# Changing a nanobody against a DUF6314 domain-containing protein

Target, a DUF6314 domain-containing protein: MLGPSQAGSTTAGKWAVERQLHDRSAGTRGTFTGVVLFTPTGDDGIILREEGTMRWPTFTGPASREYLLRAADRPDALDVFFADGRPFHRMSFTPQANLDQHWCDPDTYRVAYTCEGPDAFSYTWDVSGPRKDLLLSSVLTRHG

Starting nanobody: EVQLVESGGGLVQAGGSLRLSCVASGITLNFLAQAWYRQPPGNERDWVATILLVLTKYADSVKGRFTVSRDNAKNTLYLQMNSLEPEDTATYYCWDGASNIWGQGTLVTVSS

Co-folded model of the target and the binder:
């Protein structure tokens, strides 16, 4: 049984997401709109789940994705993992540490995270590889 | 100006409790990461606790005794310290990750 209300406890787990997708190899653009939910899994982890609607010129349909997040070895960062536990990248908003890139065979992901205000942040994932040339630009806004 | 201001430190008997506050101005704390650190006299600054979105994490030496929390409406980070020990004597600092700004510190002295 958890204690009673925690003064200062955050309800920061639910966010609206607006995402632009630019497939540079195909010359097409898409959007994703939906909800991102951060759910704690105890002291060490967070499940990031997004659900929403993907829209491309030739396709509109539901889409969902899940990632695992864990506190990094720095207090200002989360390590991001794919749902199967493989490492992905580090998320941070601290200046000079808010960029990351990693090789995820056969693709390279370059990520950047930016604080947009008290209840908003944005990020870009720039993905390049033999069959991908894709830019994802996301803005997340906290539900009160 | 952007500032973090800690308060709530003081002299307390071993076994006692204190609550530290860190009030932010010029920035909003209800974002990704904030932390508490402490610097014991004559020693380096040590990590104490982190609040990271919806996750909290603690140094082993304080786990179960200290609780970090954030009140978004008051733009304030808290550290509740229970069962204090003389080894907890230190200047306590708050830190905001997005701005990389530190507070000026508040002294906690735990006596026998």
């Amino acid at each position: 049984m958890l204690g009673p209300s925690q003064a200062g406890s955050t309800t920061a787990g639910k966010w609206a997401v607006e995402r632009q997708l630019h497939d540079r190899s195909a010359g097409t653009r898409g959007t994703f709109t939906g909800v991102v939910l951060f759910t704690p899994t105890g002291d060490d982890g967070i499940i990031l789940r997004e659900e929403g609607t993907m829209r491309w010129p030739t396709f509109t349909g539901p889409a969902s994705r899940e990632y695992l997040l864990r506190a990094a070895d720095r207090p200002d960062a989360l390590d991001v993992f794919f749902a199967d536990g493989r490492p992905f990248h580090r998320m941070s908003f601290t200046p000079q540490a808010n960029l990351d890139q990693h090789w995820c065979d056969p693709d390279t992901y370059r990520v950047a995270y930016t604080c947009e205000g008290p209840d908003a942040f944005s990020y870009t994932w720039d993905v390049s590889g033999p069959r991908k040339d894709l830019l994802l630009s996301s803005v997340l806004t906290r539900h009160g | 100006e952007v500032q973090l201001v800690e308060s709530g430190g003081g002299l307390v008997q071993a076994g006692g409790s204190l609550r530290l506050s860190c009030v932010a101005s010029g920035i909003t704390l209800n974002f990704l990461a904030q932390a508490w650190y402490r610097q014991p006299p004559g020693n380096e600054r040590d990590w104490v606790a982190t609040i990271l979105l919806v996750l909290t994490k603690y140094a082993d030496s304080v786990k179960g005794r200290f609780t970090v929390s954030r009140d978004n409406a008051k733009n304030t980070l808290y550290l509740q310290m229970n069962s204090l020990e003389p080894e907890d004597t230190a200047t306590y600092y708050c830190w905001d990750g997005a701005s990389n700004i530190w507070g000026q510190g508040t002294l906690v002295t735990v006596s026998s």

The site combines target strands, bearing Phe38, Ile46, Leu78, Cys115 and Phe121, with loops around Asp44, Asp76, Phe93 and Pro118. All three binding loops (CDRs) of the nanobody reach it. Numbering is sequential along each chain.

Every structure and effect here is computed by a structural model, plausible but untested. Each trial changes the binder and is compared with the reference, the best design so far.

## T28S, T50S and L55R

Q: Binder Thr28 touches target Pro118, Thr50 touches Pro75, and Leu55 meets Asp44, Ile46 and Ala71. Do T28S, T50S and L55R damage the interface?

A: Yes, binding likely suffers, and no reliable pose emerges. Lost nonpolar contact could be responsible at any of these positions.

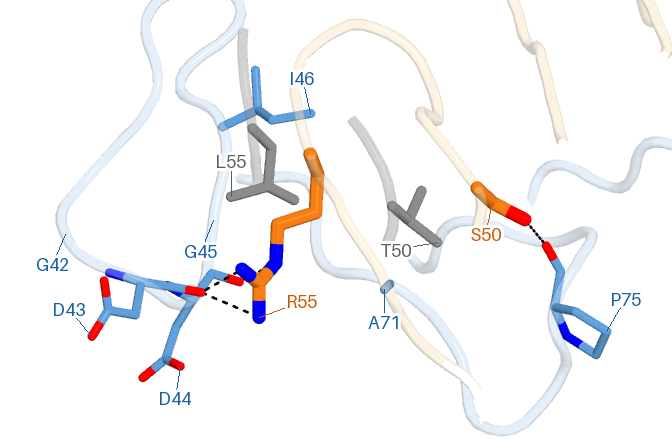
L55R and T50S near target Asp44, Ile46 and Pro75, with old side chains gray, new ones orange and target residues blue. The close-ups each come from a single predicted structure, whose polar contacts are dashed; the text goes by what most predictions agree on, which may be fewer bonds.

## N30K and F31R

Q: In CDR1, Asn30 hydrogen-bonds to target Asp119, and Phe31 rests against Cys115 and Phe121. Would N30K with F31R disrupt binding?

A: Yes, predicted binding weakens and placement becomes uncertain. Two long, charged side chains may suit this partly hydrophobic patch poorly.

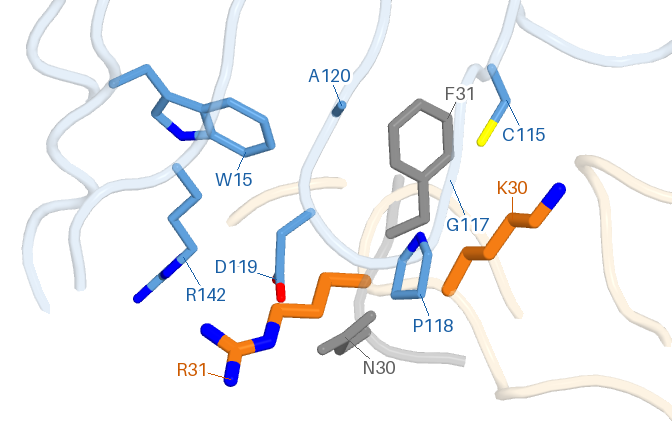
F31R and N30K near target Cys115 and Asp119.

## N30E

Q: Is N30E, replacing the binder's hydrogen-bond partner for target Asp119, likely to strengthen binding?

A: No, it probably weakens it, leaving no dependable pose. Glutamate cannot donate asparagine's hydrogen bond and may repel the aspartate.

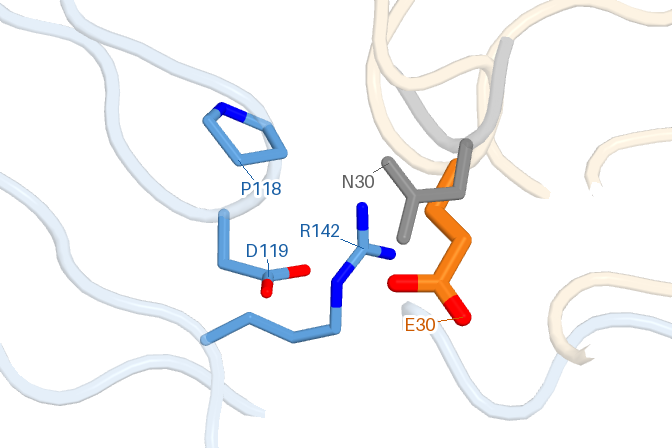
N30E laid onto the earlier pose, near target Asp119.

## V54T and L55A

Q: In CDR2, Val54 contacts target Phe38, Pro40 and Ile46, while Leu55 contacts Asp44, Ile46 and Ala71. Do V54T and L55A harm the interface?

A: Yes, binding likely suffers, and the model cannot settle the complex. Both changes remove hydrophobic surface, presumably needed around target Ile46.

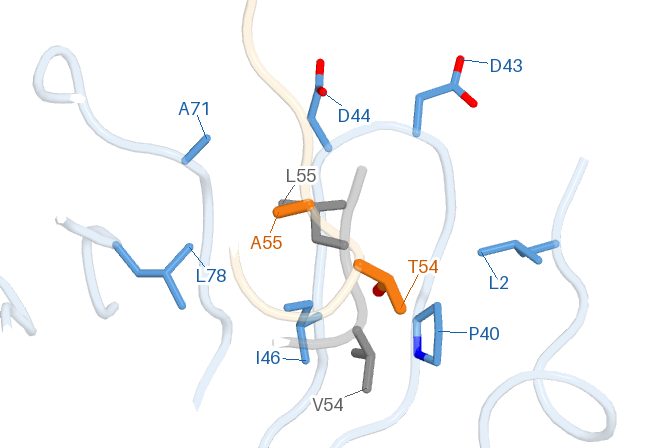
V54T and L55A near target Pro40 and Ile46.

## L55P

Q: Would L55P, replacing the leucine against target Asp44, Ile46 and Ala71, disrupt binding?

A: Yes, severely in the prediction, with no trustworthy pose. Proline lacks leucine's reach and may also distort the backbone.

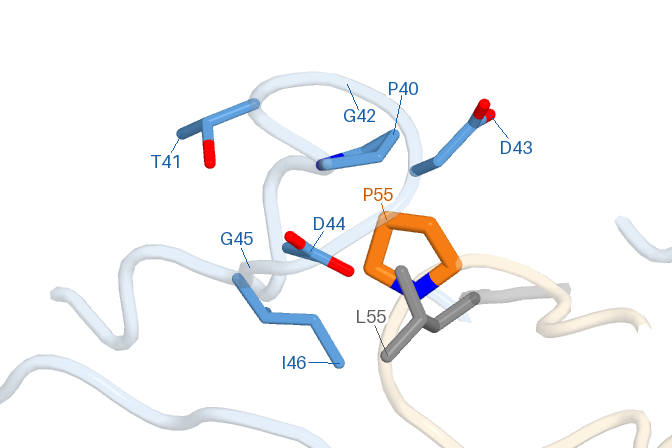
L55P laid onto the earlier pose, near target Asp44 and Ile46.

## V54F and W95V

Q: Val54 sits among target Phe38, Pro40 and Ile46, and Trp95 in CDR3 lies against target Asp76. Are V54F and W95V likely to strengthen binding?

A: No, they probably weaken it greatly, and placement is unresolved. Crowding at 54, a gap at 95, or both could explain this.

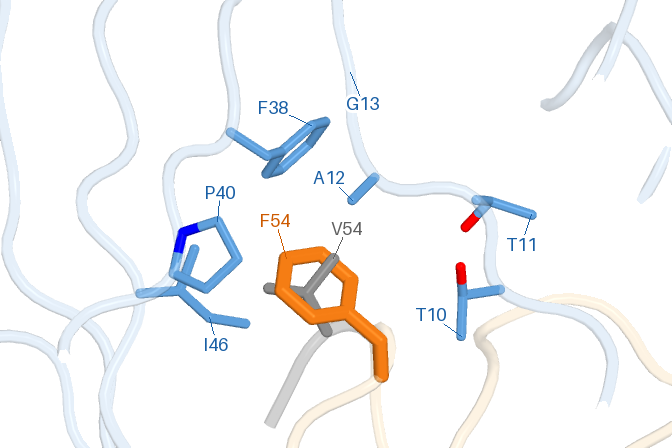
V54F near target Phe38, Pro40 and Ile46.

## T56Y and S99A

Q: Neither Thr56 in CDR2 nor Ser99 in CDR3 touches the target consistently. Do T56Y and S99A damage the interface?

A: No, they likely benefit binding, and this becomes the reference. Tyr56 reaches target Gln6, Ala99 makes no lasting contact, and binder Leu53 gains target Ile46. Extra contact may outweigh binder Arg70 nearing the like-charged target Arg142, though neither change can be credited alone.

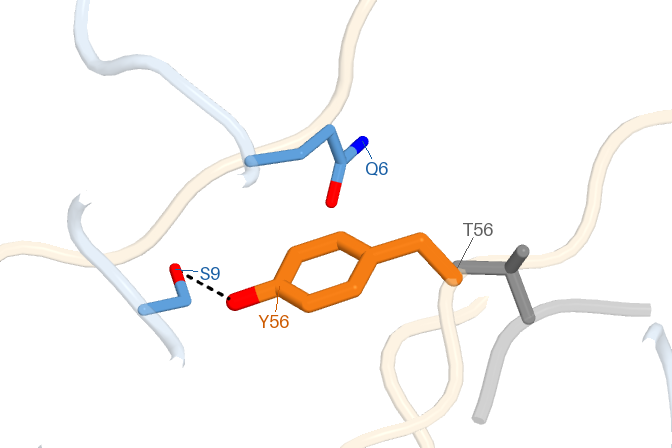
T56Y near target Gln6 and Ser9.

## T28I, L32E and Y56T

Q: Binder Thr28 touches target Gly117 and Pro118, Leu32 touches Phe93, and Tyr56 touches Gln6. Would T28I, L32E and Y56T disrupt binding?

A: Yes, predicted binding falls sharply, without a credible pose. Burying a charge beside target Phe93 is one plausible cause.

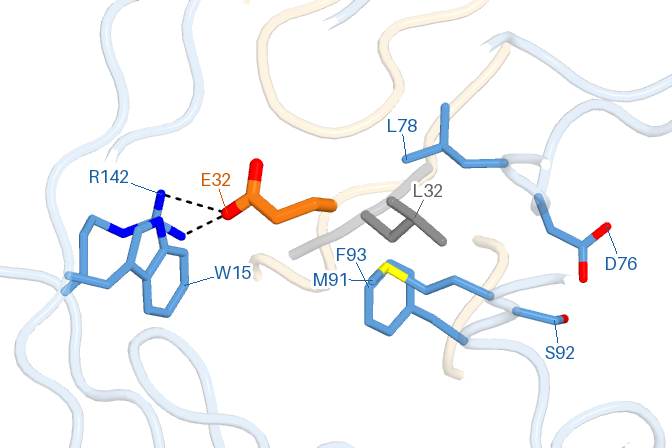
L32E near target Met91 and Phe93.

## L29M

Q: Leu29 in CDR1 only grazes target Gly117 and Pro118. Is L29M likely to strengthen binding?

A: No, it is probably neutral, so the reference stays. Methionine brushes the same residues, suggesting that neither side chain contributes much directly.

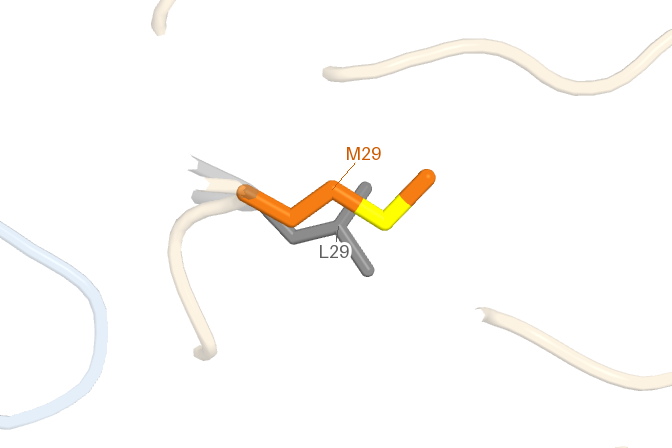
L29M, with no target residue close enough to draw.

## L52R

Q: Leu52 in CDR2 nestles against target Ala71, Ala77 and Leu78. Does L52R damage the interface?

A: Yes, binding likely suffers. Arg52 touches target Ala71, Pro75 and Leu78 and hydrogen-bonds to the backbone of Ala72, Arg74 and Ala77. Those bonds may not repay the cost of taking a charge out of water.

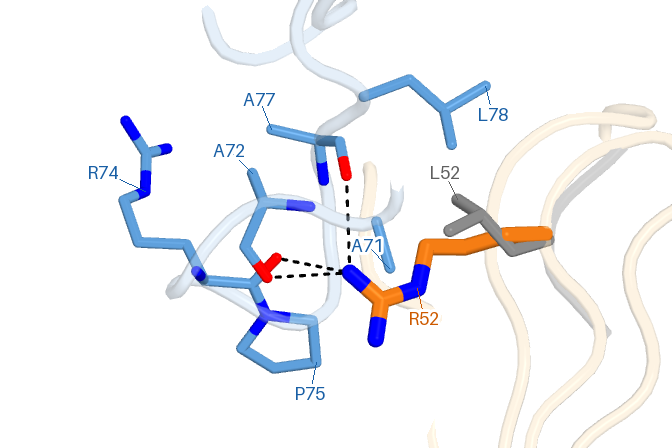
L52R near target Ala72, Arg74, Ala77 and Leu78.

## L55A

Q: Leu55 now contacts target Asp44 and Ile46. Would L55A alone disrupt binding?

A: Yes, the predicted loss is large, and no convincing pose remains. Alongside the proline result, this suggests the position needs leucine's hydrophobic reach.

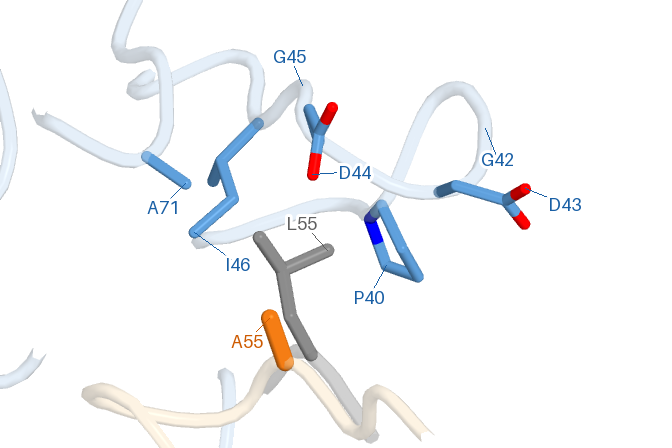
L55A laid onto the earlier pose, near target Asp44 and Ile46.

## T28D and Y56T

Q: Binder Thr28 lies against target Gly117 and Pro118, and Tyr56 against Gln6. Are T28D and Y56T likely to strengthen binding?

A: No, they probably weaken it. Asp28 keeps only Pro118, while Thr56 loses Gln6 and just skims target Asp44. Reduced contact may be the cost, even though the two like-charged arginines separate.

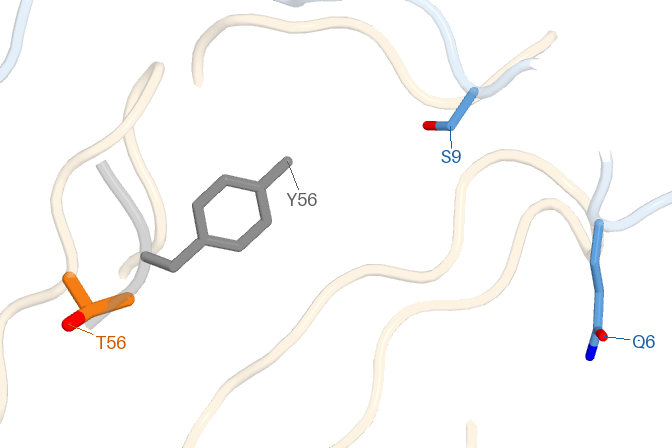
Y56T near target Gln6 and Ser9.

## L52Y

Q: Does L52Y, replacing the leucine against target Ala71, Ala77 and Leu78, hurt the interface?

A: Yes, binding likely suffers badly, and the binder cannot be placed reliably. The ring or its polar hydroxyl may fit poorly here.

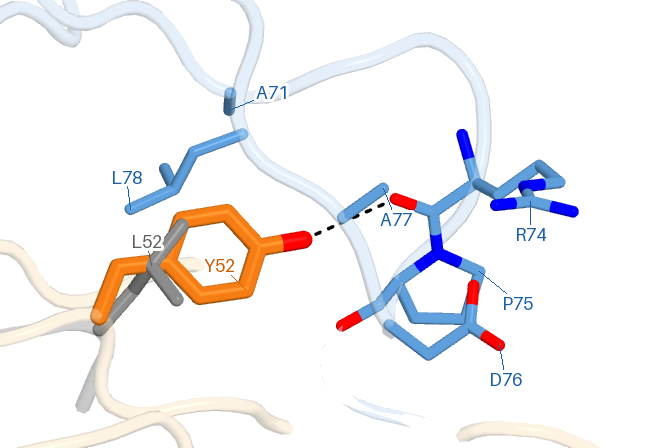
L52Y near target Ala71, Ala77 and Leu78.

## L29I, F31Y and G97A

Q: Binder Leu29 grazes target Gly117 and Pro118; Phe31 now contacts Trp15, Phe93, Pro118 and Phe121; and Gly97 hydrogen-bonds through backbone to Thr94. Would L29I, F31Y and G97A disrupt binding?

A: No, they enhance predicted binding, and all three enter the reference. Tyr31 meets target Ala12, Trp15 and Arg142, hydrogen-bonds to Arg142, and forms a backbone hydrogen bond with Pro118. Ile29 and Ala97 touch only lightly, and the Thr94 bond is gone. Binder Leu32 gains target Cys115. A reseated CDR1 may explain the benefit, but this trial cannot divide the credit.

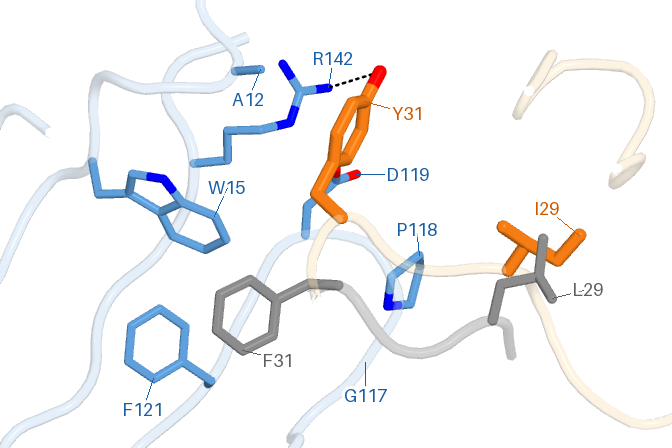
F31Y and L29I near target Trp15, Pro118 and Arg142.

## N30S, Y31F and Y56P

Q: Binder Asn30 now touches target Pro118, Tyr31 engages Ala12, Trp15, Pro118 and Arg142, and Tyr56 has no regular partner. Are N30S, Y31F and Y56P likely to strengthen binding?

A: No, they probably weaken it greatly. Ser30 shifts to target Cys115, Phe31 only brushes Pro118 and Arg142, and Pro56 grazes Asp44. Losing Tyr31's hydrogen bonds, and binder Lys57's salt bridge to target Asp44, may contribute.

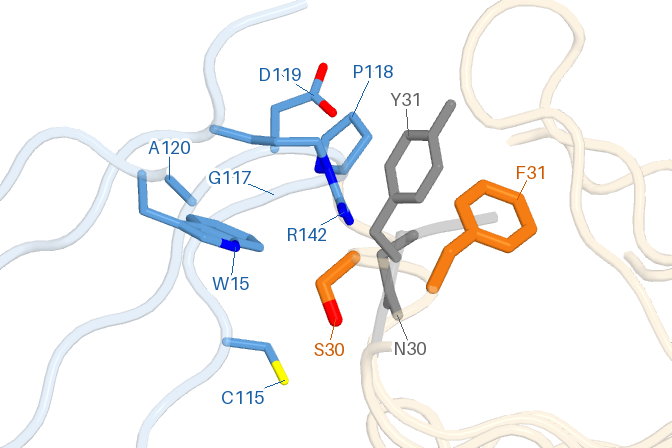
Y31F and N30S near target Cys115, Pro118 and Arg142.

## L52F

Q: Leu52 now lies against target Asp76, Ala77 and Leu78. Does L52F damage the interface?

A: No, it likely benefits binding and becomes the reference. Phe52 keeps those partners and adds target Met91 and Phe93, although Tyr31's backbone bond and Lys57's salt bridge disappear. The ring appears to fill a hydrophobic pocket. Tyrosine's earlier setback may therefore reflect its hydroxyl, though that reference was different.

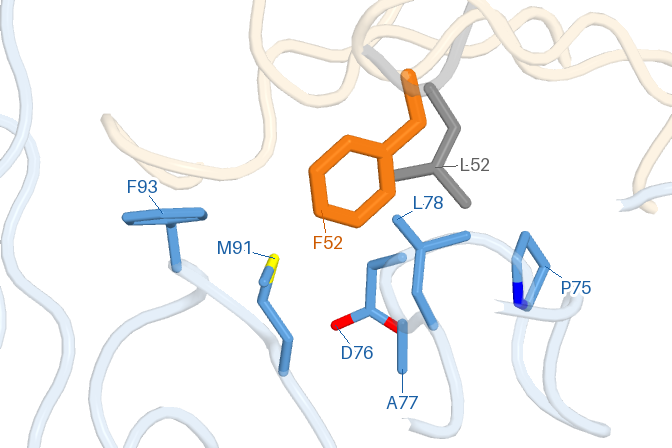
L52F near target Leu78, Met91 and Phe93.

## K57H, W95K and A98F

Q: Binder Lys57 touches target Asp44 and Ala71, Trp95 touches Asp76, and Ala98 touches Cys115. Would K57H, W95K and A98F disrupt binding?

A: Yes, heavily in the model, which finds no secure pose. Losing tryptophan's broad face or crowding target Cys115 could be responsible.

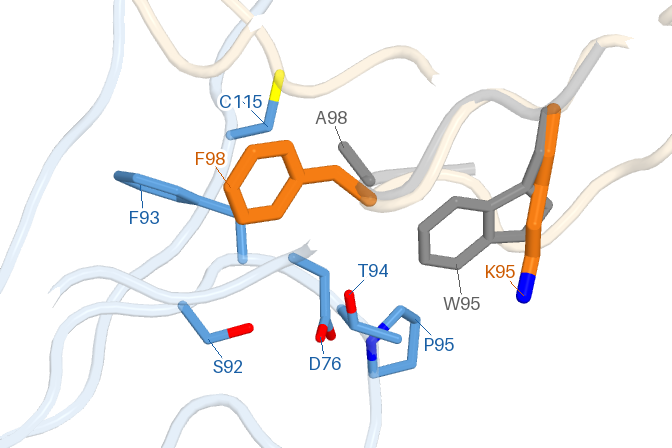
A98F and W95K laid onto the earlier pose, near target Asp76 and Cys115.

## Y31F

Q: Tyr31 now rests against target Thr11, Ala12, Trp15 and Arg142. Is Y31F alone likely to strengthen binding?

A: No, it probably weakens it greatly. Phe31 keeps Trp15 but trades the others for Pro118 and Phe121, and binder Asn100 loses target Pro95. Only a hydroxyl is removed, so that group seems to hold the ring toward Arg142, even without a steady hydrogen bond in this reference.

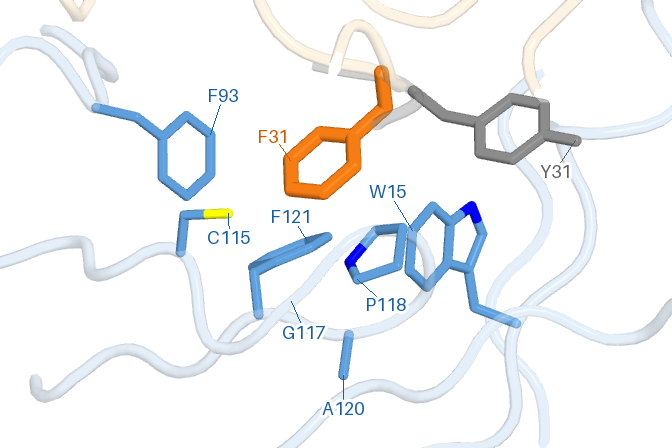
Y31F near target Trp15, Pro118 and Phe121.

## What this target wants

The best design carries L29I, F31Y, L52F, T56Y, G97A and S99A. It is predicted to bind far better than the start, with a confidently modelled interface.

Final nanobody: EVQLVESGGGLVQAGGSLRLSCVASGITINYLAQAWYRQPPGNERDWVATIFLVLYKYADSVKGRFTVSRDNAKNTLYLQMNSLEPEDTATYYCWDAAANIWGQGTLVTVSS

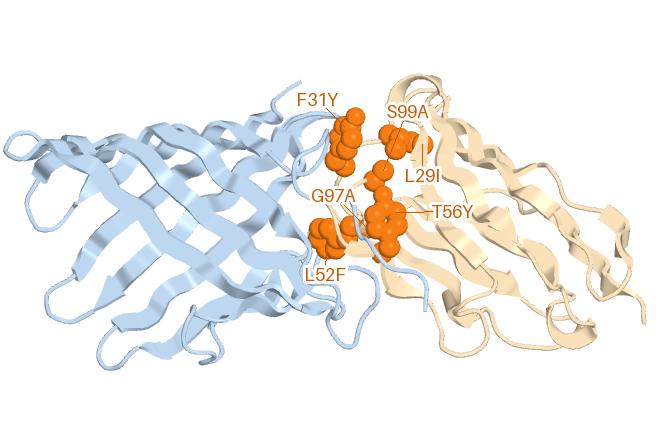
The final complex, target pale blue and binder pale orange, with side chains that differ from the start as orange spheres.

The predictions favor a largely hydrophobic CDR2: phenylalanine at 52 against target Leu78, Met91 and Phe93, and leucine at 55 against Asp44 and Ile46. In CDR1 they favor tyrosine at 31, beside target Trp15 and Arg142. Single changes support all three choices.

Binder Leu32 against target Phe93, Val54 against Phe38 and Trp95 against Asp76 also look worth keeping, though they were changed only in combinations. Leu53 covers target Trp15 and Phe38 but was never varied. Tyr56, now beside target Pro4, has no isolated test, and position 29 appears tolerant of similar hydrophobic residues.

The predictions argue against arginine or tyrosine at 52, alanine or proline at 55, glutamate at 30, and removing the hydroxyl at 31. More tentatively, they disfavor adding charge wherever the binder meets the target's hydrophobic patches.